Engineer: The target is Protein YqjC: MKYRIALAVSLFALSAGSYATTLCQEKEQNILKEISYAEKHQNQNRIDGLNKALSEVRANCSDSQLRADHQKKIAKQKDEVAERQQDLAEAKQKGDADKIAKRERKLAEAQEELKKLEARDY
The starting design is a 66-residue minibinder: SDDDEALVDRIRRLKKRLDDNDDDDDEAARIRAQIRQAKQRIDKDTAYYILGPGDDDGELVAYLEQ

In silico complex, binder last:
């Protein structure tokens, strides 16, 4: 009698677990994938750092903090784009074609990174 | 630790200055020396923890692995 009820509760709990905490679960899965890659390449320092990150996620991750961290990354990248825009404007004032081309590439890179960050739905 | 976070931020800013350098070879050499000094002070496993897998900071990860 007693163990039959416990088995039914266990199956229900497994179903609930598969739905929860998609952002934190994704972060944990990404860390595990990076550990496998670091192990394949025998990068012990990276393995050690990723194990610290894994322990932190398992103990303390919250989806609301991940969203807040992502918004900070977006704000920081917007500042980067603005800086690259200013660099390009200064190069155009000096008229140096090679420096203008370099600053255009740096601006395009910063804009593409911002686009990637904004495309992620947190 | 907080000291290691500051060193990672310093390496990030120095790498940006180096990338933005306009063919000033003496300045580039000074920046590279400062990066080497910061890398020697940093605990690499702590730096990899700070950077984590979710930042897509591949340039900094590659720089730490040099």
């Amino acid at each position: 009698m007693k163990y039959r009820i416990a088995l039914a509760v266990s199956l229900f709990a497994l179903s609930a677990g598969s739905y929860a905490t998609t952002l934190c679960q994704e972060k944990e899965q990404n860390i595990l994938k990076e550990i496998s890659y670091a192990e394949k390449h025998q990068n012990q320092n990276r393995i050690d750092g990723l194990n610290k990150a894994l322990s932190e996620v398992r103990a303390n991750c919250s989806d609301s903090q991940l969203r807040a961290d992502h918004q900070k990354k977006i704000a920081k990248q917007k500042d980067e784009v603005a800086e690259r825009q200013q660099d390009l404007a200064e190069a155009k004032q000096k008229g140096d074609a090679d420096k203008i081309a370099k600053r255009e590439r740096k601006l395009a890179e910063a804009q593409e990174e911002l686009k990637k960050l904004e495309a992620r739905d947190y | 630790s907080d000291d290691d976070e500051a060193l990672v931020d310093r390496i990030r800013r120095l790498k940006k200055r180096l990338d933005d350098n306009d063919d000033d070879d003496d300045e580039a050499a000074r920046i590279r020396a400062q990066i080497r000094q910061a890398k020697q002070r940093i605990d690499k496993d702590t730096a990899y923890y700070i950077l984590g897998p979710g930042d897509d900071d591949g340039e900094l990860v590659a720089y730490l692995e040099q």
How does it sit?

Analyst: All structures and binding effects here are computed, not measured. On binder helix 3, Tyr48 rests against target Asn45 and Arg46, and Tyr49 against target Gly49, Lys52, Ala53 and Glu56. On helix 1, Lys16 forms salt bridges with target Glu80 and Glu83.

Engineer: Binder Gly52, in helix 3, grazes target Arg46. What would you expect from Gly52Phe?

Analyst: Likely weaker binding. The variant has no reliable placement, so contacts cannot explain why. The start remains the parent, the design each trial builds on.

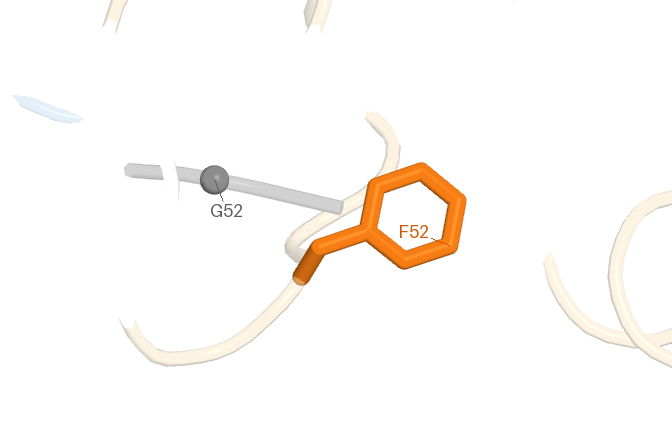
Gly52Phe laid onto the parent's pose, with the old residue gray and the new orange; target residues, when near enough to draw, are blue. Each close-up shows one of several predicted models, with close polar atoms joined by dashes; the text counts only contacts that most of the models share.

Engineer: Pro53 lies against target Asn30, Ile31 and Glu34, and Val61 in helix 4 brushes target Arg46. Does Pro53Leu with Val61Ile strengthen binding?

Analyst: Yes, predicted binding strengthens, and both are kept. The pose shifts: Leu53 meets target Ala53 and Glu56, Ile61 stays marginal, and binder Tyr48 gains a hydrogen bond to target Asn43. Removing proline may let the helix settle differently, but neither substitution is isolated.

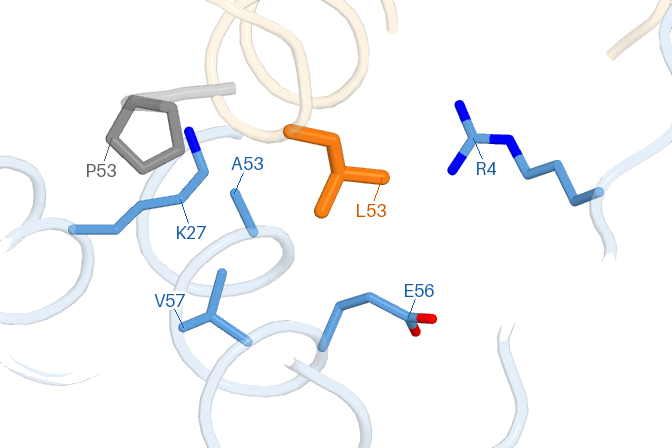
Pro53Leu, with the old binder laid onto the new pose, near target Lys27, Ala53 and Glu56.

Engineer: With Leu53 against target Ala53 and Glu56, is Leu53Phe an upgrade or a downgrade?

Analyst: A predicted downgrade, with no dependable pose. Perhaps the rigid ring is too bulky there. Leucine stays.

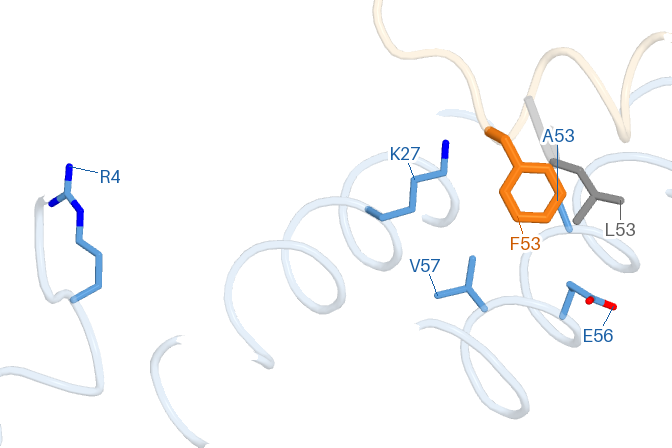
Leu53Phe near target Ala53, Glu56 and Val57.

Engineer: Gly52 now makes a backbone hydrogen bond to target Lys27. Briefly: Gly52Phe on this parent, and binding?

Analyst: It improves in the prediction, making a new parent. Phe52 nestles against target Glu34, Arg46 and Leu50, whose side-chain carbons can accommodate a ring. The same substitution hurts the starting design, so the shifted pose probably makes this site accessible.

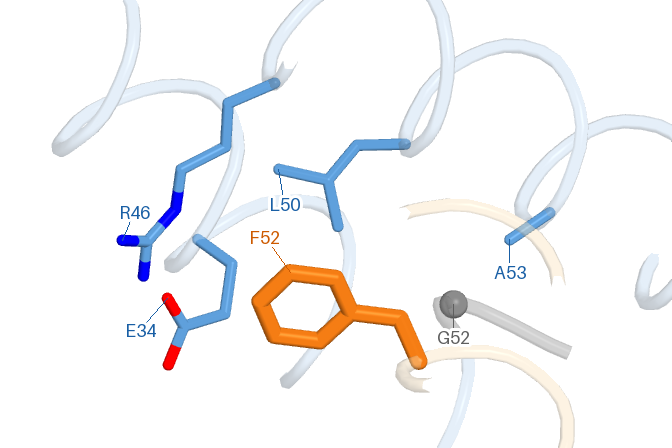
Gly52Phe near target Glu34, Arg46 and Leu50.

Engineer: Phe52 occupies that site, while Glu65 in helix 4 hydrogen-bonds to target Asn43 and pairs with target Arg46. What would you expect from Phe52Tyr with Glu65His?

Analyst: Expect much weaker binding, so the parent stands. Tyr52 contacts target Lys27, Ile31, Glu34 and Leu50 but leaves Arg46. His65 touches that arginine without a salt bridge, and both hydrogen bonds to target Asn43 disappear. Either substitution could be responsible.

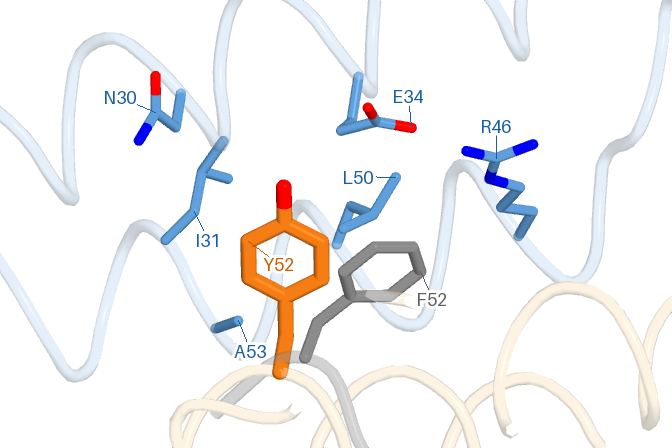
Phe52Tyr near target Ile31, Glu34, Arg46 and Leu50.

Engineer: Asp20 in helix 1 only skims target Lys102 and Arg103. Does Asp20Glu strengthen binding?

Analyst: No, modelled binding stays about the same, and aspartate remains. Glu20 reaches target Arg84 but also approaches target Glu83, so attraction and repulsion may cancel.

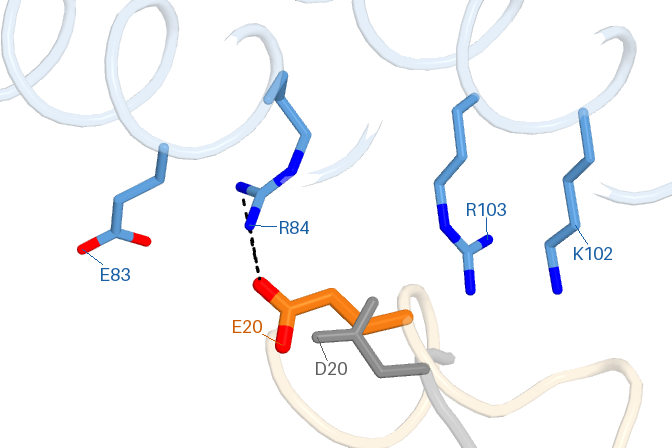
Asp20Glu near target Glu83, Arg84, Lys102 and Arg103.

Engineer: Back to Phe52, against target Glu34, Arg46 and Leu50. Is Phe52Met an upgrade or a downgrade?

Analyst: A computed downgrade, so phenylalanine stays. Met52 keeps target Leu50 and contacts target Lys27, Asn30, Ile31 and Ala53, but loses the other two partners. A flat ring seems to fit better than a flexible hydrophobic chain.

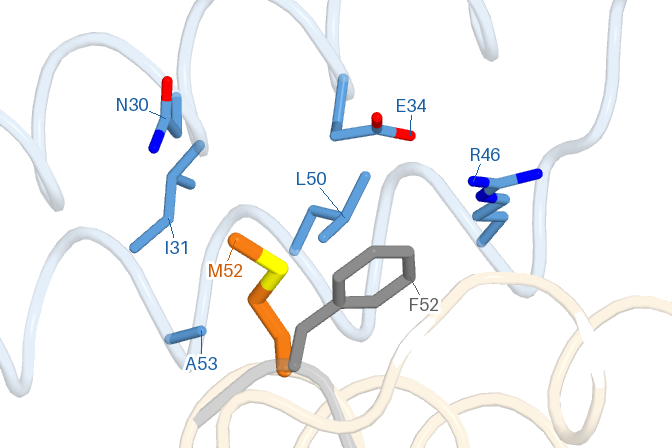
Phe52Met near target Asn30, Ile31, Leu50 and Ala53.

Engineer: Asp20 skims target Lys102 and Arg103, loop residue Asp22 pairs with that lysine, and Glu65 holds target Asn43 and Arg46. What do Asp20Glu, Asp22Asn and Glu65Ile together do to binding?

Analyst: They are predicted to impair it severely, leaving no trustworthy pose, and are dropped. Asp20Glu alone is neutral, which casts suspicion on removing the other two acids, both salt-bridge partners.

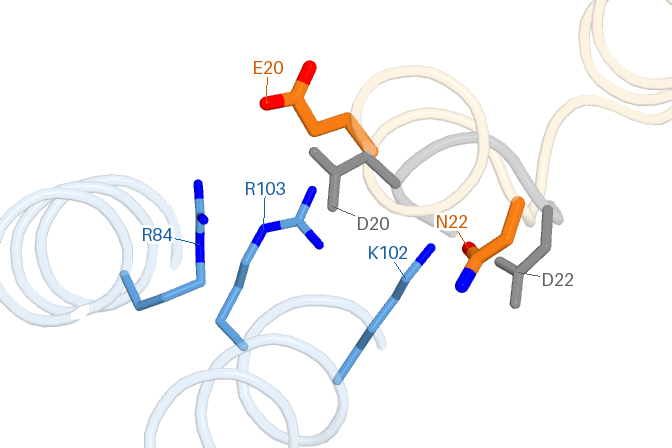
Asp22Asn and Asp20Glu laid onto the parent's pose, near target Arg84, Lys102 and Arg103.

Engineer: Loop residue Asp55 forms salt bridges with target Lys73 and Arg120, plus a backbone hydrogen bond to that lysine. What would you expect from Asp55Asn?

Analyst: Expect roughly unchanged binding, with the parent retained. Asn55 only brushes target Lys27 and Lys73, so those bridges apparently contribute little.

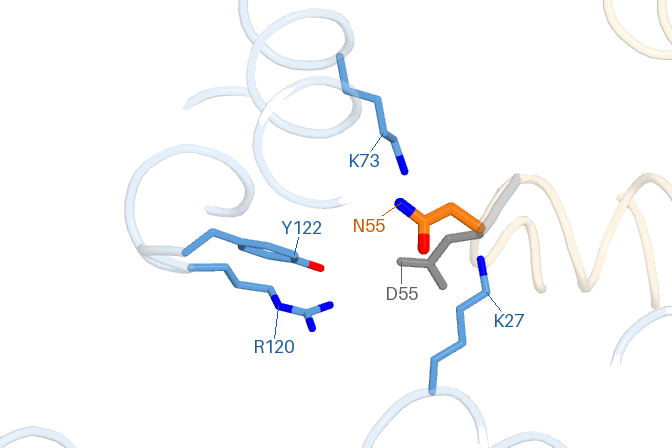
Asp55Asn near target Lys27, Lys73 and Arg120.

Engineer: Binder Asp45 in helix 3 touches target Asn45 and the like-charged Asp48, and pairs with target Lys52. Does Asp45Asn strengthen binding?

Analyst: No, predicted binding is similar, and it is not kept. Asparagine preserves the packing but sheds both the repulsion and the salt bridge, plausibly an even trade.

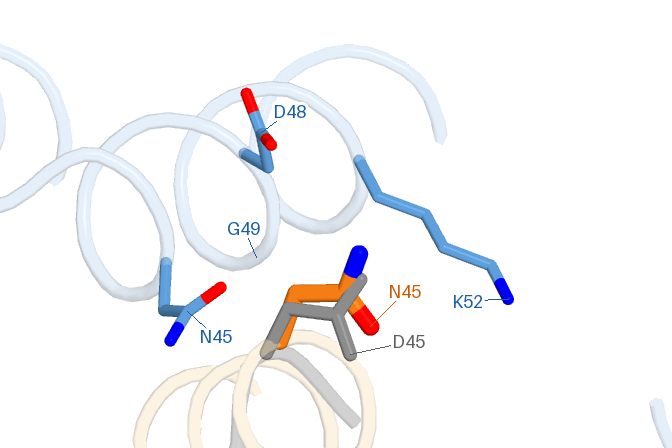
Asp45Asn near target Asn45, Asp48 and Lys52.

Engineer: Ala38 in helix 2 has no lasting target contact. Is Ala38Val an upgrade or a downgrade?

Analyst: Neither; it is modelled as a sideways move, so alanine stays. Valine also misses the target, which probably explains this, although some polar contacts shift elsewhere.

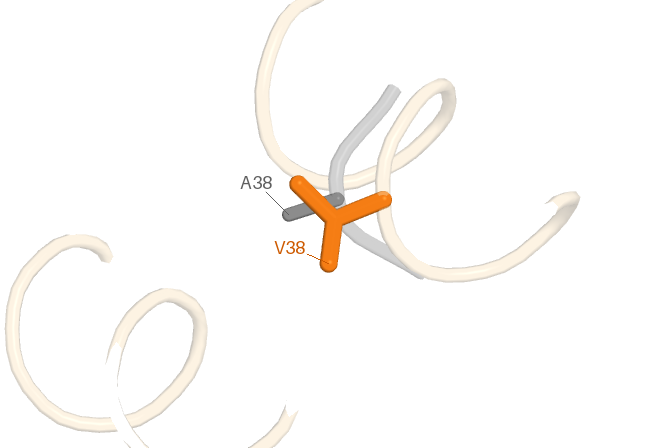
Ala38Val, with no target residue near enough to draw.

Engineer: Asp20 still skims target Lys102 and Arg103, and Asp45 sits by target Asn45, Asp48 and Lys52. Briefly: Asp20Glu with Asp45Tyr, and binding?

Analyst: The pair impairs predicted binding and is dropped. Glu20 makes a backbone hydrogen bond to target Lys102, and Tyr45 lies over target Asp48, Gly49 and Lys52. Since Asp20Glu and Asp45Asn are each tolerated, tyrosine's bulk is the likelier problem, though it is not tried alone.

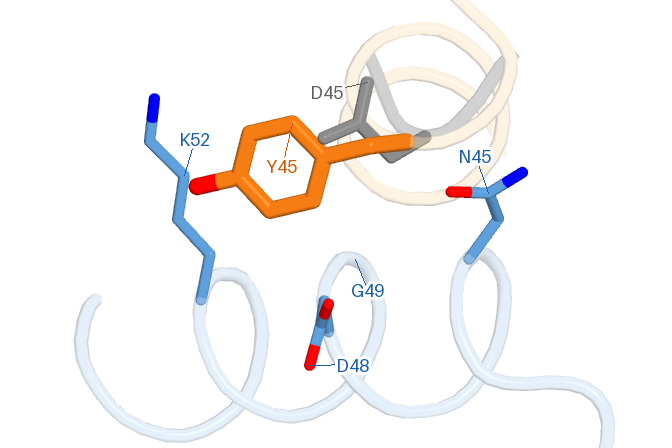
Asp45Tyr near target Asp48, Gly49 and Lys52.

Engineer: Asp25 in helix 2 and Tyr63 in helix 4 lack persistent target contacts, while Gly54 makes a backbone hydrogen bond to target Lys73. What would you expect from Asp25Ala, Gly54Gln and Tyr63Phe?

Analyst: Expect stronger binding, probably; all three enter the parent. Gln54 keeps the backbone bond and the others stay off the interface, so contacts do not explain the gain. Alanine and glutamine might stabilize their helices.

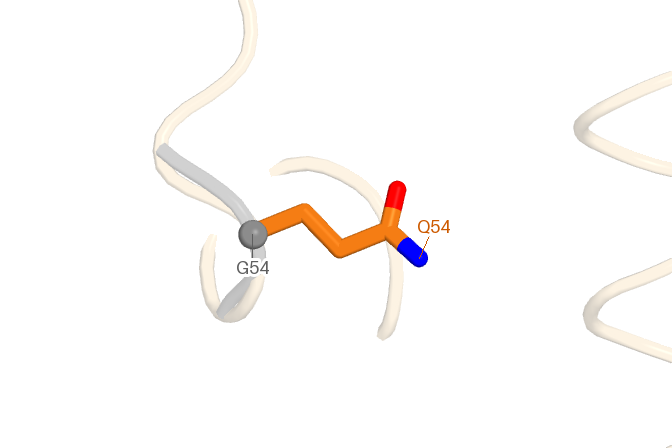
Gly54Gln, with no target residue drawn.

Engineer: In this parent, Asp20 pairs with target Arg84 and makes a backbone hydrogen bond to target Lys102. Does Asp20Pro strengthen binding?

Analyst: No, computed binding is about level, and aspartate stays. Proline loses both contacts, but binder Lys16 and Leu18 gain backbone hydrogen bonds to target Lys106, and binder Asp19 pairs with target Arg105, perhaps compensating.

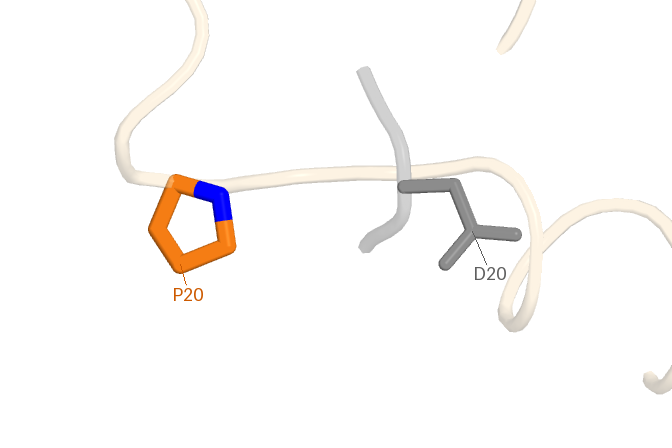
Asp20Pro, with the old binder laid onto the new pose.

Engineer: Lys16 pairs with target Glu80 and Glu83, Asn21 grazes target Lys102, and Gln54 has its backbone bond to target Lys73. Is Lys16Trp with Asn21His and Gln54Tyr an upgrade or a downgrade?

Analyst: A large predicted downgrade, with no credible placement, so none is kept. Losing lysine's charge beside two glutamates is a plausible cause, but this trial cannot separate the three.

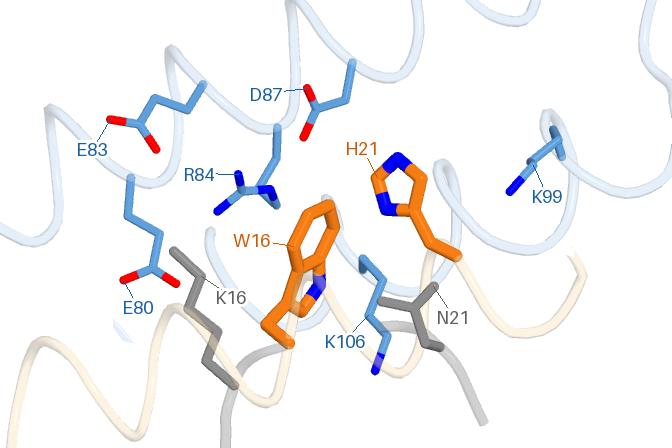
Lys16Trp and Asn21His near target Glu80, Glu83, Arg84 and Lys99.

Engineer: Ala47 in helix 3 makes no regular target contact. Briefly: Ala47Leu and binding?

Analyst: It improves modelled binding and is kept. Leu47 also stays off the target, while binder Lys16 now presses against target Glu80 and binder Asp19 gains a backbone hydrogen bond to target Lys106. The effect looks indirect, possibly through packing within the binder.

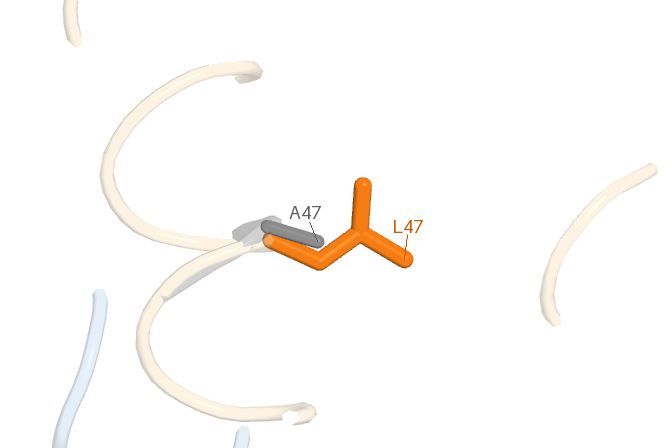
Ala47Leu, with no target residue near enough to draw.

Engineer: Which design is best overall?

Analyst: The one carrying Asp25Ala, Ala47Leu, Gly52Phe, Pro53Leu, Gly54Gln, Val61Ile and Tyr63Phe. It is predicted to bind far better than the start, with a confidently modelled interface: SDDDEALVDRIRRLKKRLDDNDDDADEAARIRAQIRQAKQRIDKDTLYYILFLQDDDGELIAFLEQ

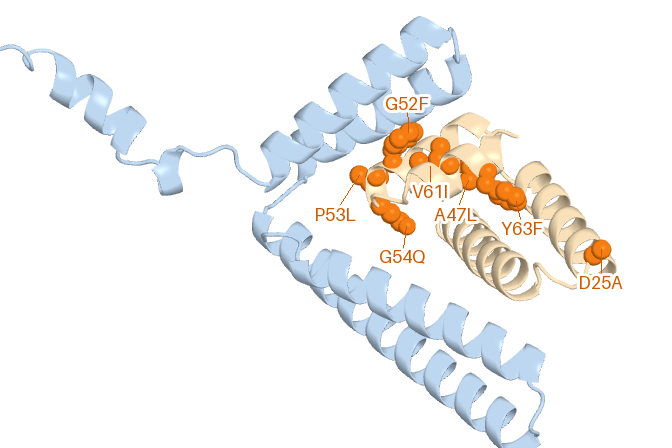
The final complex, with the target pale blue, the binder pale orange and the changed side chains as orange spheres.

Engineer: What does this target want from a binder?

Analyst: The predictions favor an aromatic and aliphatic face on binder helix 3: Tyr48 against target Asn45 and Arg46, Tyr49 over target Gly49, Lys52 and Ala53, and Leu53 beside target Glu56. Once the pose allows it, Phe52 suits target Glu34, Arg46 and Leu50. Leucine at binder position 47 helps without touching the target.

They also favor complementary charges, with binder Lys16 facing target Glu80 and Glu83, and binder Glu65 facing target Arg46, although that evidence comes from combined substitutions. The charges at binder positions 20, 45 and 55 each appear dispensable. The predictions argue against methionine at binder position 52 and phenylalanine at 53 and, less certainly, against tyrosine at 45 or 52 and removing the charge at 16, 22 or 65.